The target is a bacterial protein annotated as S23 ribosomal protein, and the sequence used here may represent a single domain of it. The binding site is a mostly helical surface with an adjoining loop, where hydrophobic side chains lie among charged and polar ones.

Target sequence: MYGSFEDLEVWKQCRVLRQMIFILVKKFPTSEKFTLTDQILRSSRSPCANIAEGHGRFHYQQNSNFCRIARGSLTETLNHLSDALDCEYIANEEFLIHKDHILHCIKILNGYILYLKKKKDSDD

Starting nanobody (VHH) sequence: EVQLVESGGGLVQPGRSLTLSCAASGFIIDGNLMGWYRQAPGKQRELVAAINNDYTLYADSVKGRFTISRDNAKNSIYLQMNSLRPEDTALYYCAAADDDRDKAYWGQGTQVTVSS

A model of the two together, with the target as the first chain:
């Protein structure tokens, strides 16, 4: 339970997303290097970072707050993928596989947030 | 120098099977995301399957027919392709995300052609 953030299922799933996006952006044109590419790299790295920071706070409400920030970054990543699809940088099938994984990450993250709320309530 | 070398492509009839291999050198696959991508003529390169230590992912078009696997001792990944269809015809690439070096690597590709 209180091991490294690396043991958290939600962190592992968000790491997969980060790695998928890192490969994906190599297909984007160099004209996007400081725009869409930079934006999606930042948003896709943020969930892992926020989950790790929340875990390190040793406080259930603070942890949950960072997890909510991570969730926002997951939805932002989906928005950037939609932009990439609209620009025809990626195919529809490729968009859907990334979208499905983002939604899976959100599902797991929501379960983790609920777990943290139950633990906070128990400590009261 | 990092290299990803694909092999196992060829010409096969519909319904048959092929196994693709990708051998990595100059970097360790353990802990990193590896994937198979394909590019059909006139189309964009698209993700087929990906694997890391914890998870596998597949495109909907190949679920149930293709299986990605890895062998850390051989520093290699594989794609078992069963029940091949003409629409699977493409150049298949191996790719890797190397978080430690902030780089992505691609192989040169191996051709798979499914035709009568």
């Amino acid at each position: 339970m209180y091991g490294s953030f690396e043991d958290l299922e939600v962190w592992k799933q968000c790491r997969v997303l980060r790695q998928m996006i890192f490969i994906l952006v190599k297909k984007f044109p160099t004209s996007e290097k400081f725009t869409l590419t930079d934006q999606i790299l930042r948003s896709s790295r943020s969930p892992c970072a926020n989950i790790a920071e929340g875990h390190g706070r040793f406080h259930y409400q603070q942890n949950s707050n960072f997890c909510r920030i991570a969730r926002g970054s997951l939805t932002e990543t989906l928005n950037h993928l939609s932009d990439a699809l609209d620009c025809e940088y990626i195919a529809n099938e490729e968009f859907l596989i990334h979208k499905d994984h983002i939604l899976h990450c959100i599902k797991i993250l929501n379960g983790y947030i609920l777990y943290l709320k139950k633990k906070k309530d128990s400590d009261d | 120098e990092v290299q990803l070398v694909e092999s196992g492509g060829g010409l096969v009839q519909p319904g048959r099977s092929l196994t693709l291999s990708c051998a990595a050198s100059g970097f360790i696959i353990d802990g990193n995301l590896m994937g198979w991508y394909r590019q059909a003529p006139g189309k964009q390169r698209e993700l087929v399957a990906a694997i890391n230590n914890d998870y596998t992912l597949y495109a909907d078009s190949v679920k149930g027919r293709f299986t990605i696997s890895r062998d850390n001792a051989k520093n290699s990944i594989y794609l078992q392709m069963n029940s091949l269809r003409p629409e699977d015809t493409a150049l298949y690439y191996c790719a890797a995300a190397d978080d430690d070096r902030d780089k992505a690597y691609w192989g040169q590709g191996t051709q798979v052609t499914v035709s009568s």

Both chains are numbered sequentially, without an antibody numbering scheme. All structures and binding effects described here are predicted, and none has been measured.

In the starting model, the binder's CDR1 meets target R15, Q19 and M20, CDR2 extends from target E9 across to E93, and CDR3 covers the stretch from target R18 to K26. The framework also takes part, at target I23, K27, I90 and I97 among others. Each candidate is made from, and compared with, the best design so far, called the template.

Candidate 1, D99E in CDR3, is expected to be a much stronger binder. The aspartate forms a salt bridge with target R18 and a hydrogen bond to Q19. Glutamate keeps the bridge and exchanges the hydrogen bond for contact with target F22, suggesting that an extra methylene lets it serve both a charged and an aromatic neighbor. Elsewhere, binder Q44 gains a hydrogen bond to the backbone of target A91, while binder D102 leaves target F22 and R45. D99E enters the template.

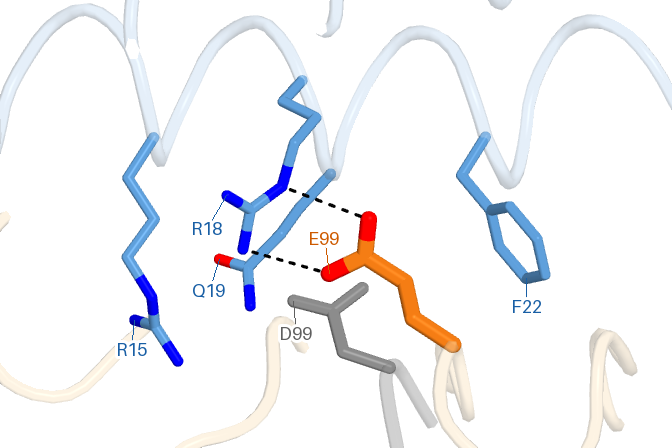
D99E beside target R15, R18, Q19 and F22, with the old side chain in gray, the new one in orange and target residues in blue. Each close-up shows one of several predicted models, with close polar atoms joined by dashes; the discussion ignores those that don't recur across predictions.

Candidate 2, L33S in CDR1, is computed to be highly unfavorable. Leucine lies against target Q19 and M20, whereas the serine variant cannot be placed reliably on the target. A small polar side chain probably removes needed hydrophobic surface, and the template keeps L33.

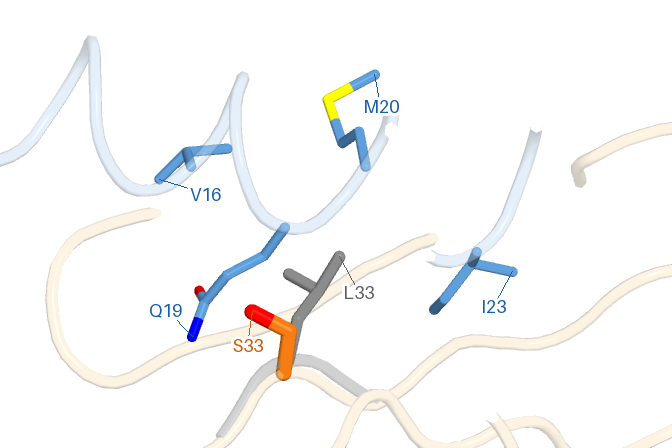
L33S, overlaid on the earlier design's pose, with target V16, Q19, M20 and I23.

In candidate 3, the CDR3 edit A97V is expected to hurt. Valine touches target F22 and I23 just as alanine does, and binder D102 and A104 gain contact with F22 and I23, respectively. These contacts do not explain the decline, although a branched side chain may fit the space less well.

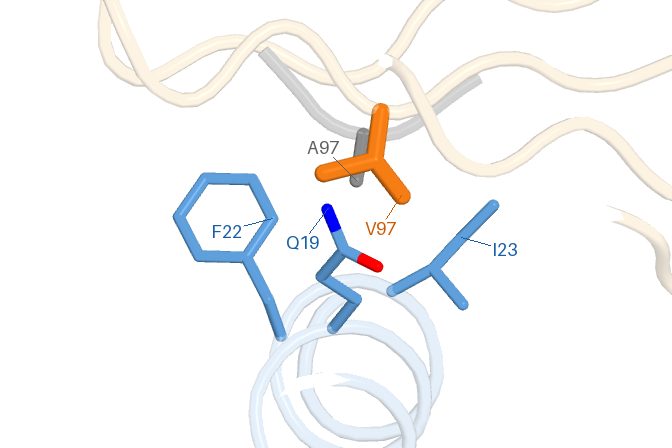
A97V with target Q19, F22 and I23.

Candidate 4 carries D102Y, also in CDR3, and is inferior by the score. In the template, D102 forms a salt bridge with target K26. Tyrosine instead rests against target F22 and R45 and hydrogen-bonds to the latter, which apparently does not repay the loss of the charge pair.

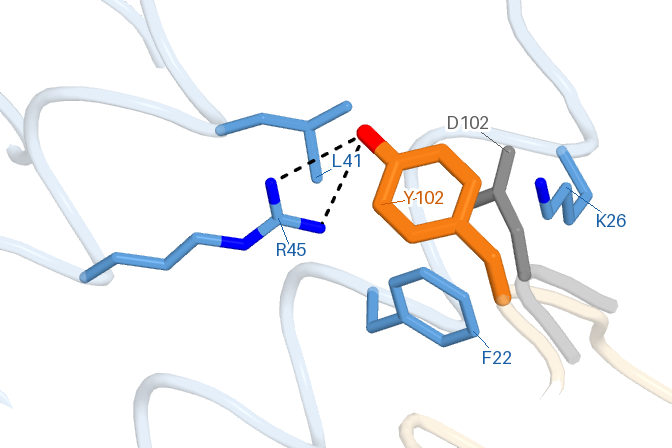
D102Y with target F22, K26, L41 and R45.

D102M, in candidate 5, is expected to reduce affinity. Methionine trades the salt bridge to target K26 for contact with F22, and binder A97 and E99 lose their own contact with that ring. Together with the tyrosine result, this suggests that charge is more useful here than added nonpolar surface.

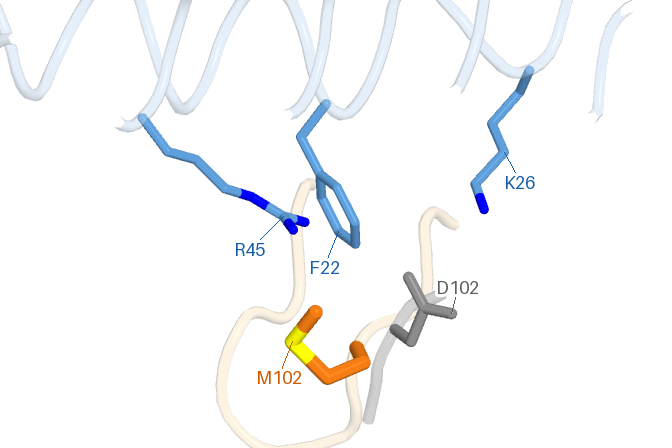
D102M near target F22, K26 and R45.

Candidate 6, A97F, is expected to be a much weaker binder. Alanine sits against target F22 and I23, but with phenylalanine the prediction yields no dependable binding geometry. A ring is probably too large for a space that already appears to disfavor valine.

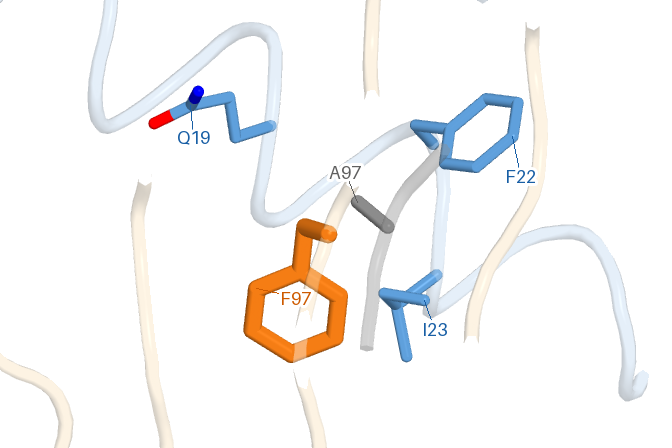
A97F beside target Q19, F22 and I23.

The CDR3 edit K103M, candidate 7, is expected to hurt substantially. Lysine makes only glancing contact with target F22, yet the placement of the methionine variant is uncertain. So marginal a contact does not account for an effect of this size.

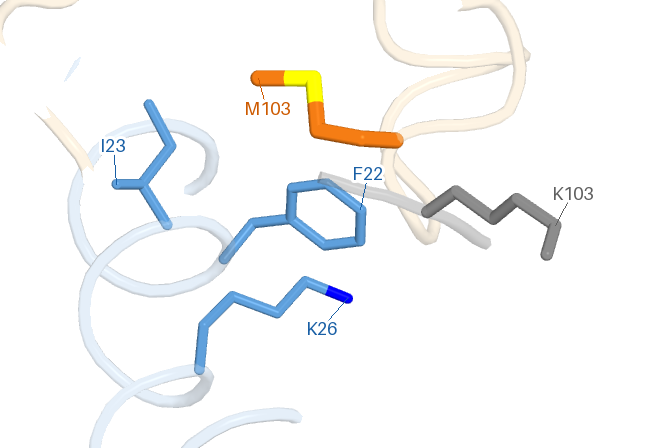
K103M with target F22, I23 and K26.

Candidate 8, K103Y, is computed to be unfavorable. Tyrosine stays at the margin, grazing target K26 as well as F22, and binder D102 gains contact with F22. The contacts again offer no clear cause. Lysine may matter indirectly, through the shape or charge of CDR3, and it stays in the template.

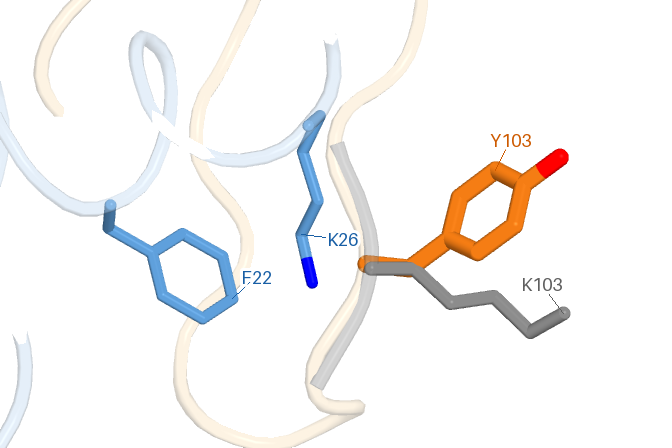
K103Y near target F22 and K26.

In candidate 9, G31H in CDR1 is expected to leave affinity about the same. The backbone hydrogen bond to target R15 persists, another forms to Q19, and the histidine leans on R15. Binder D54 also gains a salt bridge with target K12. These additions bring no clear net benefit, so G31 remains.

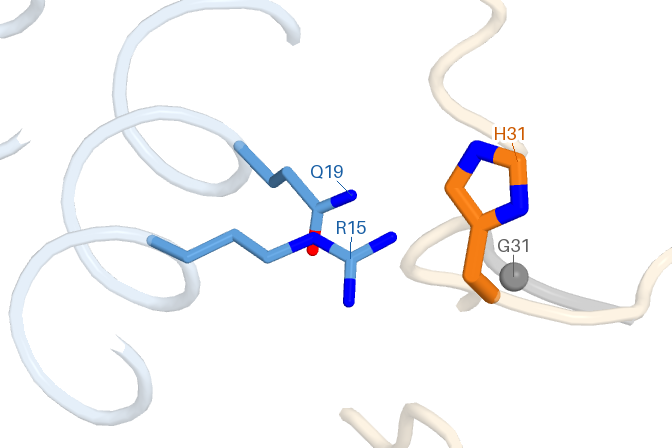
G31H with target R15 and Q19.

Candidate 10, A59R in CDR2, is computed to be roughly neutral. Arginine retains alanine's contact with target E93 and adds a salt bridge to it, but binder S61 loses a hydrogen bond to the same glutamate. One polar interaction may simply replace another, and the edit is not kept.

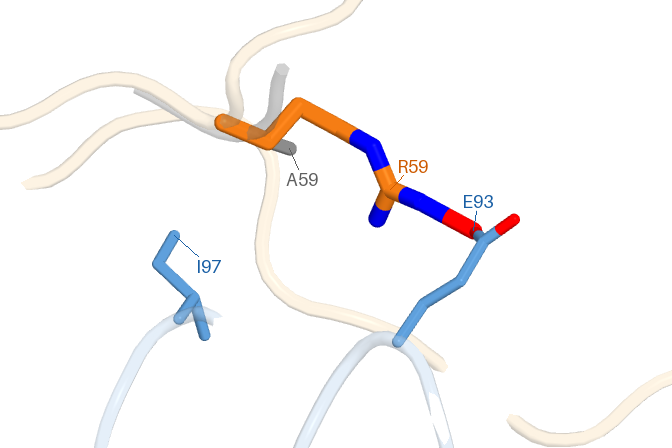
A59R with target E93 and I97.

Y55I, the CDR2 edit in candidate 11, is expected to enhance affinity greatly. The template's tyrosine touches target Q13, V16 and H101, whereas isoleucine lies along K12, Q13 and V16. New hydrogen bonds link binder L33 to target Q19 and binder L47 to target E94, both involving backbone, and binder Q44 to target K27. The compact aliphatic side chain may let the whole nanobody seat better against the helices. Y55I joins D99E in the template.

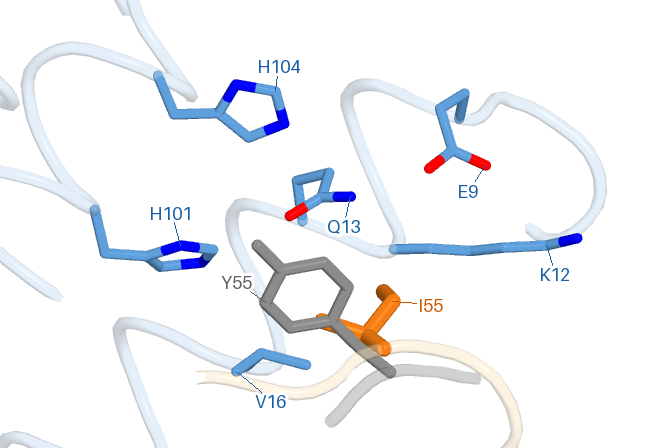
Y55I among target E9, K12, Q13, V16, H101 and H104.

Candidate 12 combines I55Y/K103A and is far inferior by the score. The restored tyrosine shifts from target K12 back to H101, while A103 only skims target F22 and K26. Binder D54 gains contact with target K12, but the hydrogen bonds from binder L33 to Q19 and binder Q44 to K27 disappear, as does binder N52's contact with V16. Undoing Y55I could explain much of the decline, leaving the share of K103A uncertain.

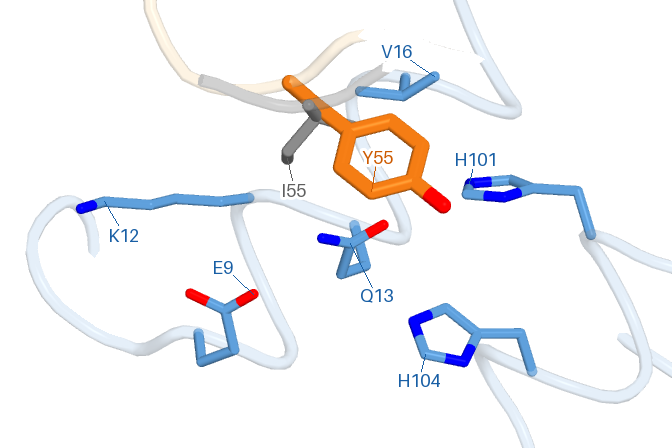
I55Y with target E9, K12, Q13, V16, H101 and H104.

Candidate 13, N52L/L57V in CDR2, is expected to be a stronger binder. Position 52 gives up its hydrogen bond to target Q19, keeps V16 and adds contact with R15. V57 reaches target M20, I97 and H101 as leucine did. Binder L33 now touches target V16, and binder E99 lies against Q19 and hydrogen-bonds to it. A more continuous nonpolar patch around V16 is a plausible cause, although neither edit is tested alone. Both pass into the template.

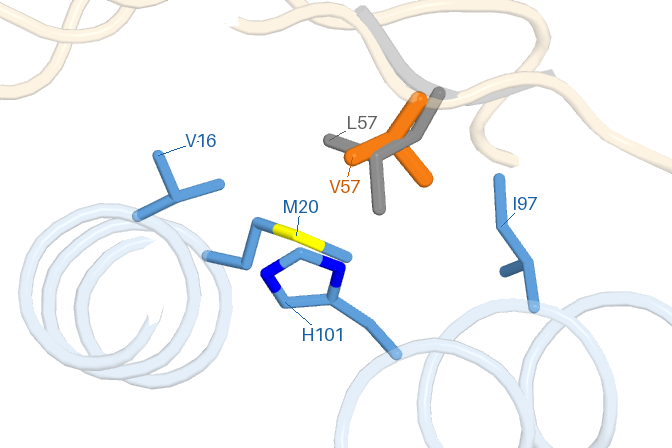
L57V with target V16, M20, I97 and H101.

In candidate 14, I55W is computed to be strongly unfavorable. Tryptophan keeps target V16 but abandons K12 and Q13 for M20 and H101. Binder L33, L47 and L52 lose their links to target V16, E94 and R15, respectively, while binder D60 gains a backbone hydrogen bond with target E93. As with tyrosine, an aromatic ring turns toward H101 and seems to unsettle the wider interface.

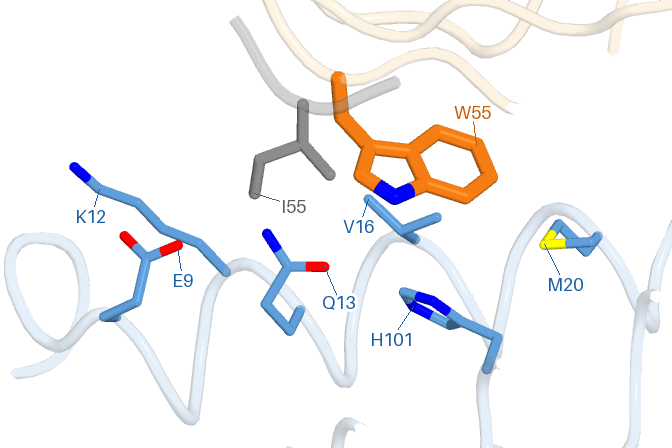
I55W among target E9, K12, Q13, V16, M20 and H101.

Candidate 15, G31D/A96S, is about level with the template by the score. D31 keeps the backbone hydrogen bond to target R15 and adds a salt bridge, while CDR3 position 96 remains at the fringe of target I23. The cost of stripping water from the new charge pair may offset its value, or the edits may cancel. Neither is retained.

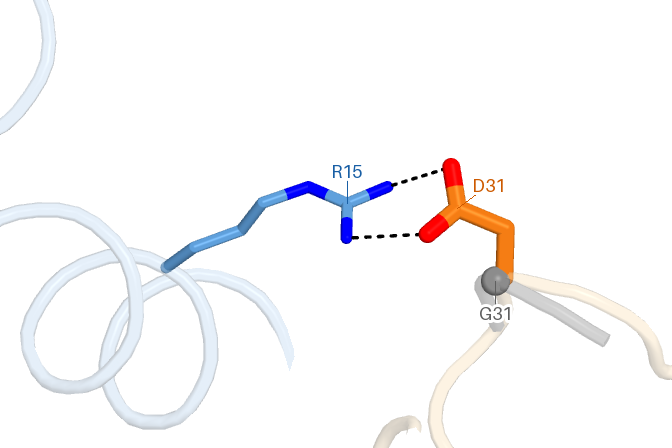
G31D beside target R15.

A97M, in candidate 16, is expected to reduce affinity. Methionine extends alanine's contact with target F22 and I23 to Q19, and its neighbors rearrange. Binder E99 gains a salt bridge with target R15 but leaves F22, binder D102 trades its K26 bridge for F22, and binder L33 loses target V16. Extra bulk here seems to displace useful interactions.

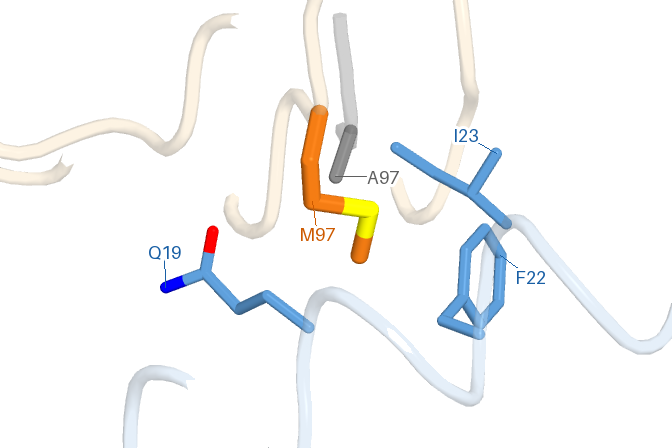
A97M with target Q19, F22 and I23.

Candidate 17, L33N, is expected to be a far weaker binder. Asparagine preserves the backbone hydrogen bond and contact with target Q19 but loses V16 and M20. Because it is close to leucine in size, this result and that for serine point to a need for nonpolar character.

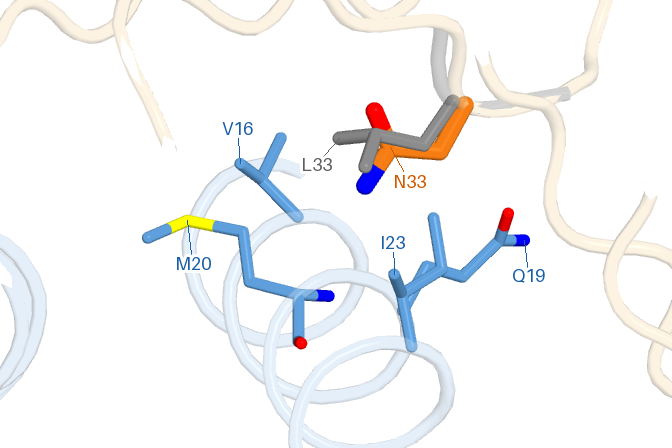
L33N near target V16, Q19, M20 and I23.

In candidate 18, V57F is expected to hurt. Phenylalanine meets the same target residues as valine: M20, I97 and H101. Backbone hydrogen bonds from binder R45 to target K27 and binder L47 to target E94 are lost, along with binder L33's contact with V16, although one forms between binder D102 and target K26. The ring may wedge the framework away from the target.

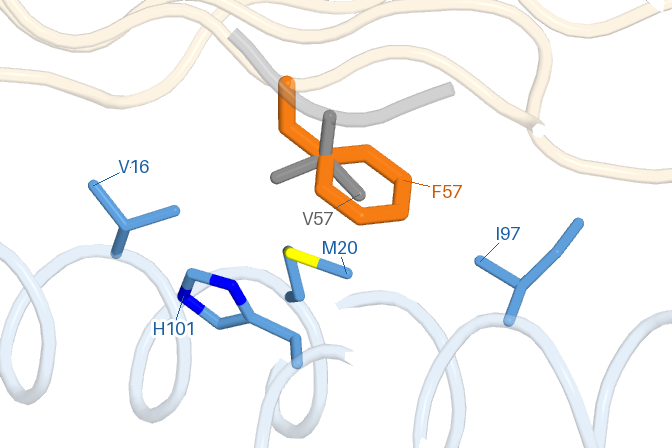
V57F with target V16, M20, I97 and H101.

Candidate 19, A59S, is expected neither to help nor to hurt appreciably. Alanine and serine both only brush target E93 and I97, consistent with a peripheral position that also tolerates arginine. The template is unchanged.

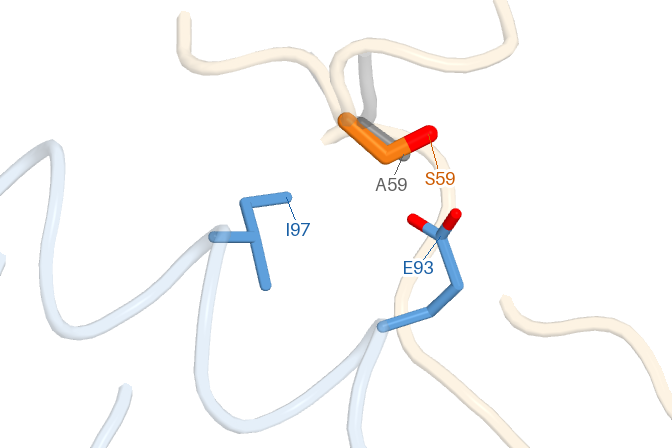
A59S beside target E93 and I97.

The best design overall is candidate 13, which differs from the start by N52L/Y55I/L57V/D99E. It is expected to be a much stronger binder than the starting nanobody, and its interface is predicted with confidence.

Final sequence: EVQLVESGGGLVQPGRSLTLSCAASGFIIDGNLMGWYRQAPGKQRELVAAILNDITVYADSVKGRFTISRDNAKNSIYLQMNSLRPEDTALYYCAAADEDRDKAYWGQGTQVTVSS

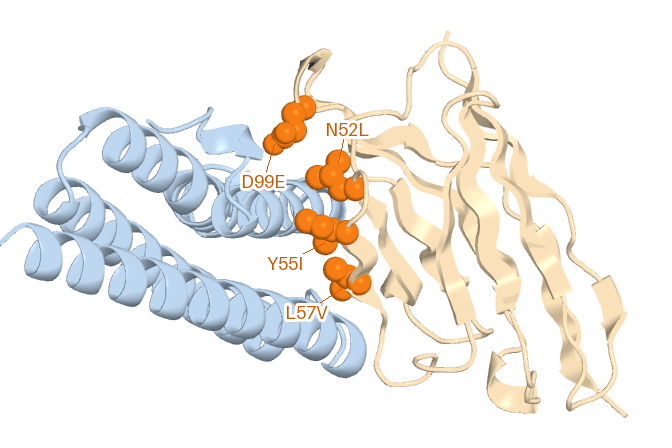
The final complex, with the target in pale blue, the binder in pale orange and side chains that differ from the start as orange spheres.

Against this target, the predictions favor aliphatic side chains of modest size over the patch around target V16 and M20. Binder L33 and I55 have the clearest support, with L52 and V57 favored as a pair. Beside target F22 and I23, alanine at binder position 97 is preferred to every larger residue tried. Acidic CDR3 side chains complement the basic residues nearby, with binder E99 reaching target R18 while touching Q19 and F22, and binder D102 pairing with target K26. Framework residues complete the modelled interface, including Y37 and W106 at target I23, Q44 at K27 and I90, and L47 at E94 and I97, although no edit tests them.

The predictions disfavor polar residues at binder position 33, aromatic rings at 55 and 57, added bulk at 97 and loss of the acid at 102. They also favor keeping K103, for reasons the contacts do not reveal. Positions 31 and 59 tolerate the edits tried, but extra salt bridges there bring no clear computed gain. Overall, side chains that preserve the fit of their neighbors appear to matter more than additional contacts.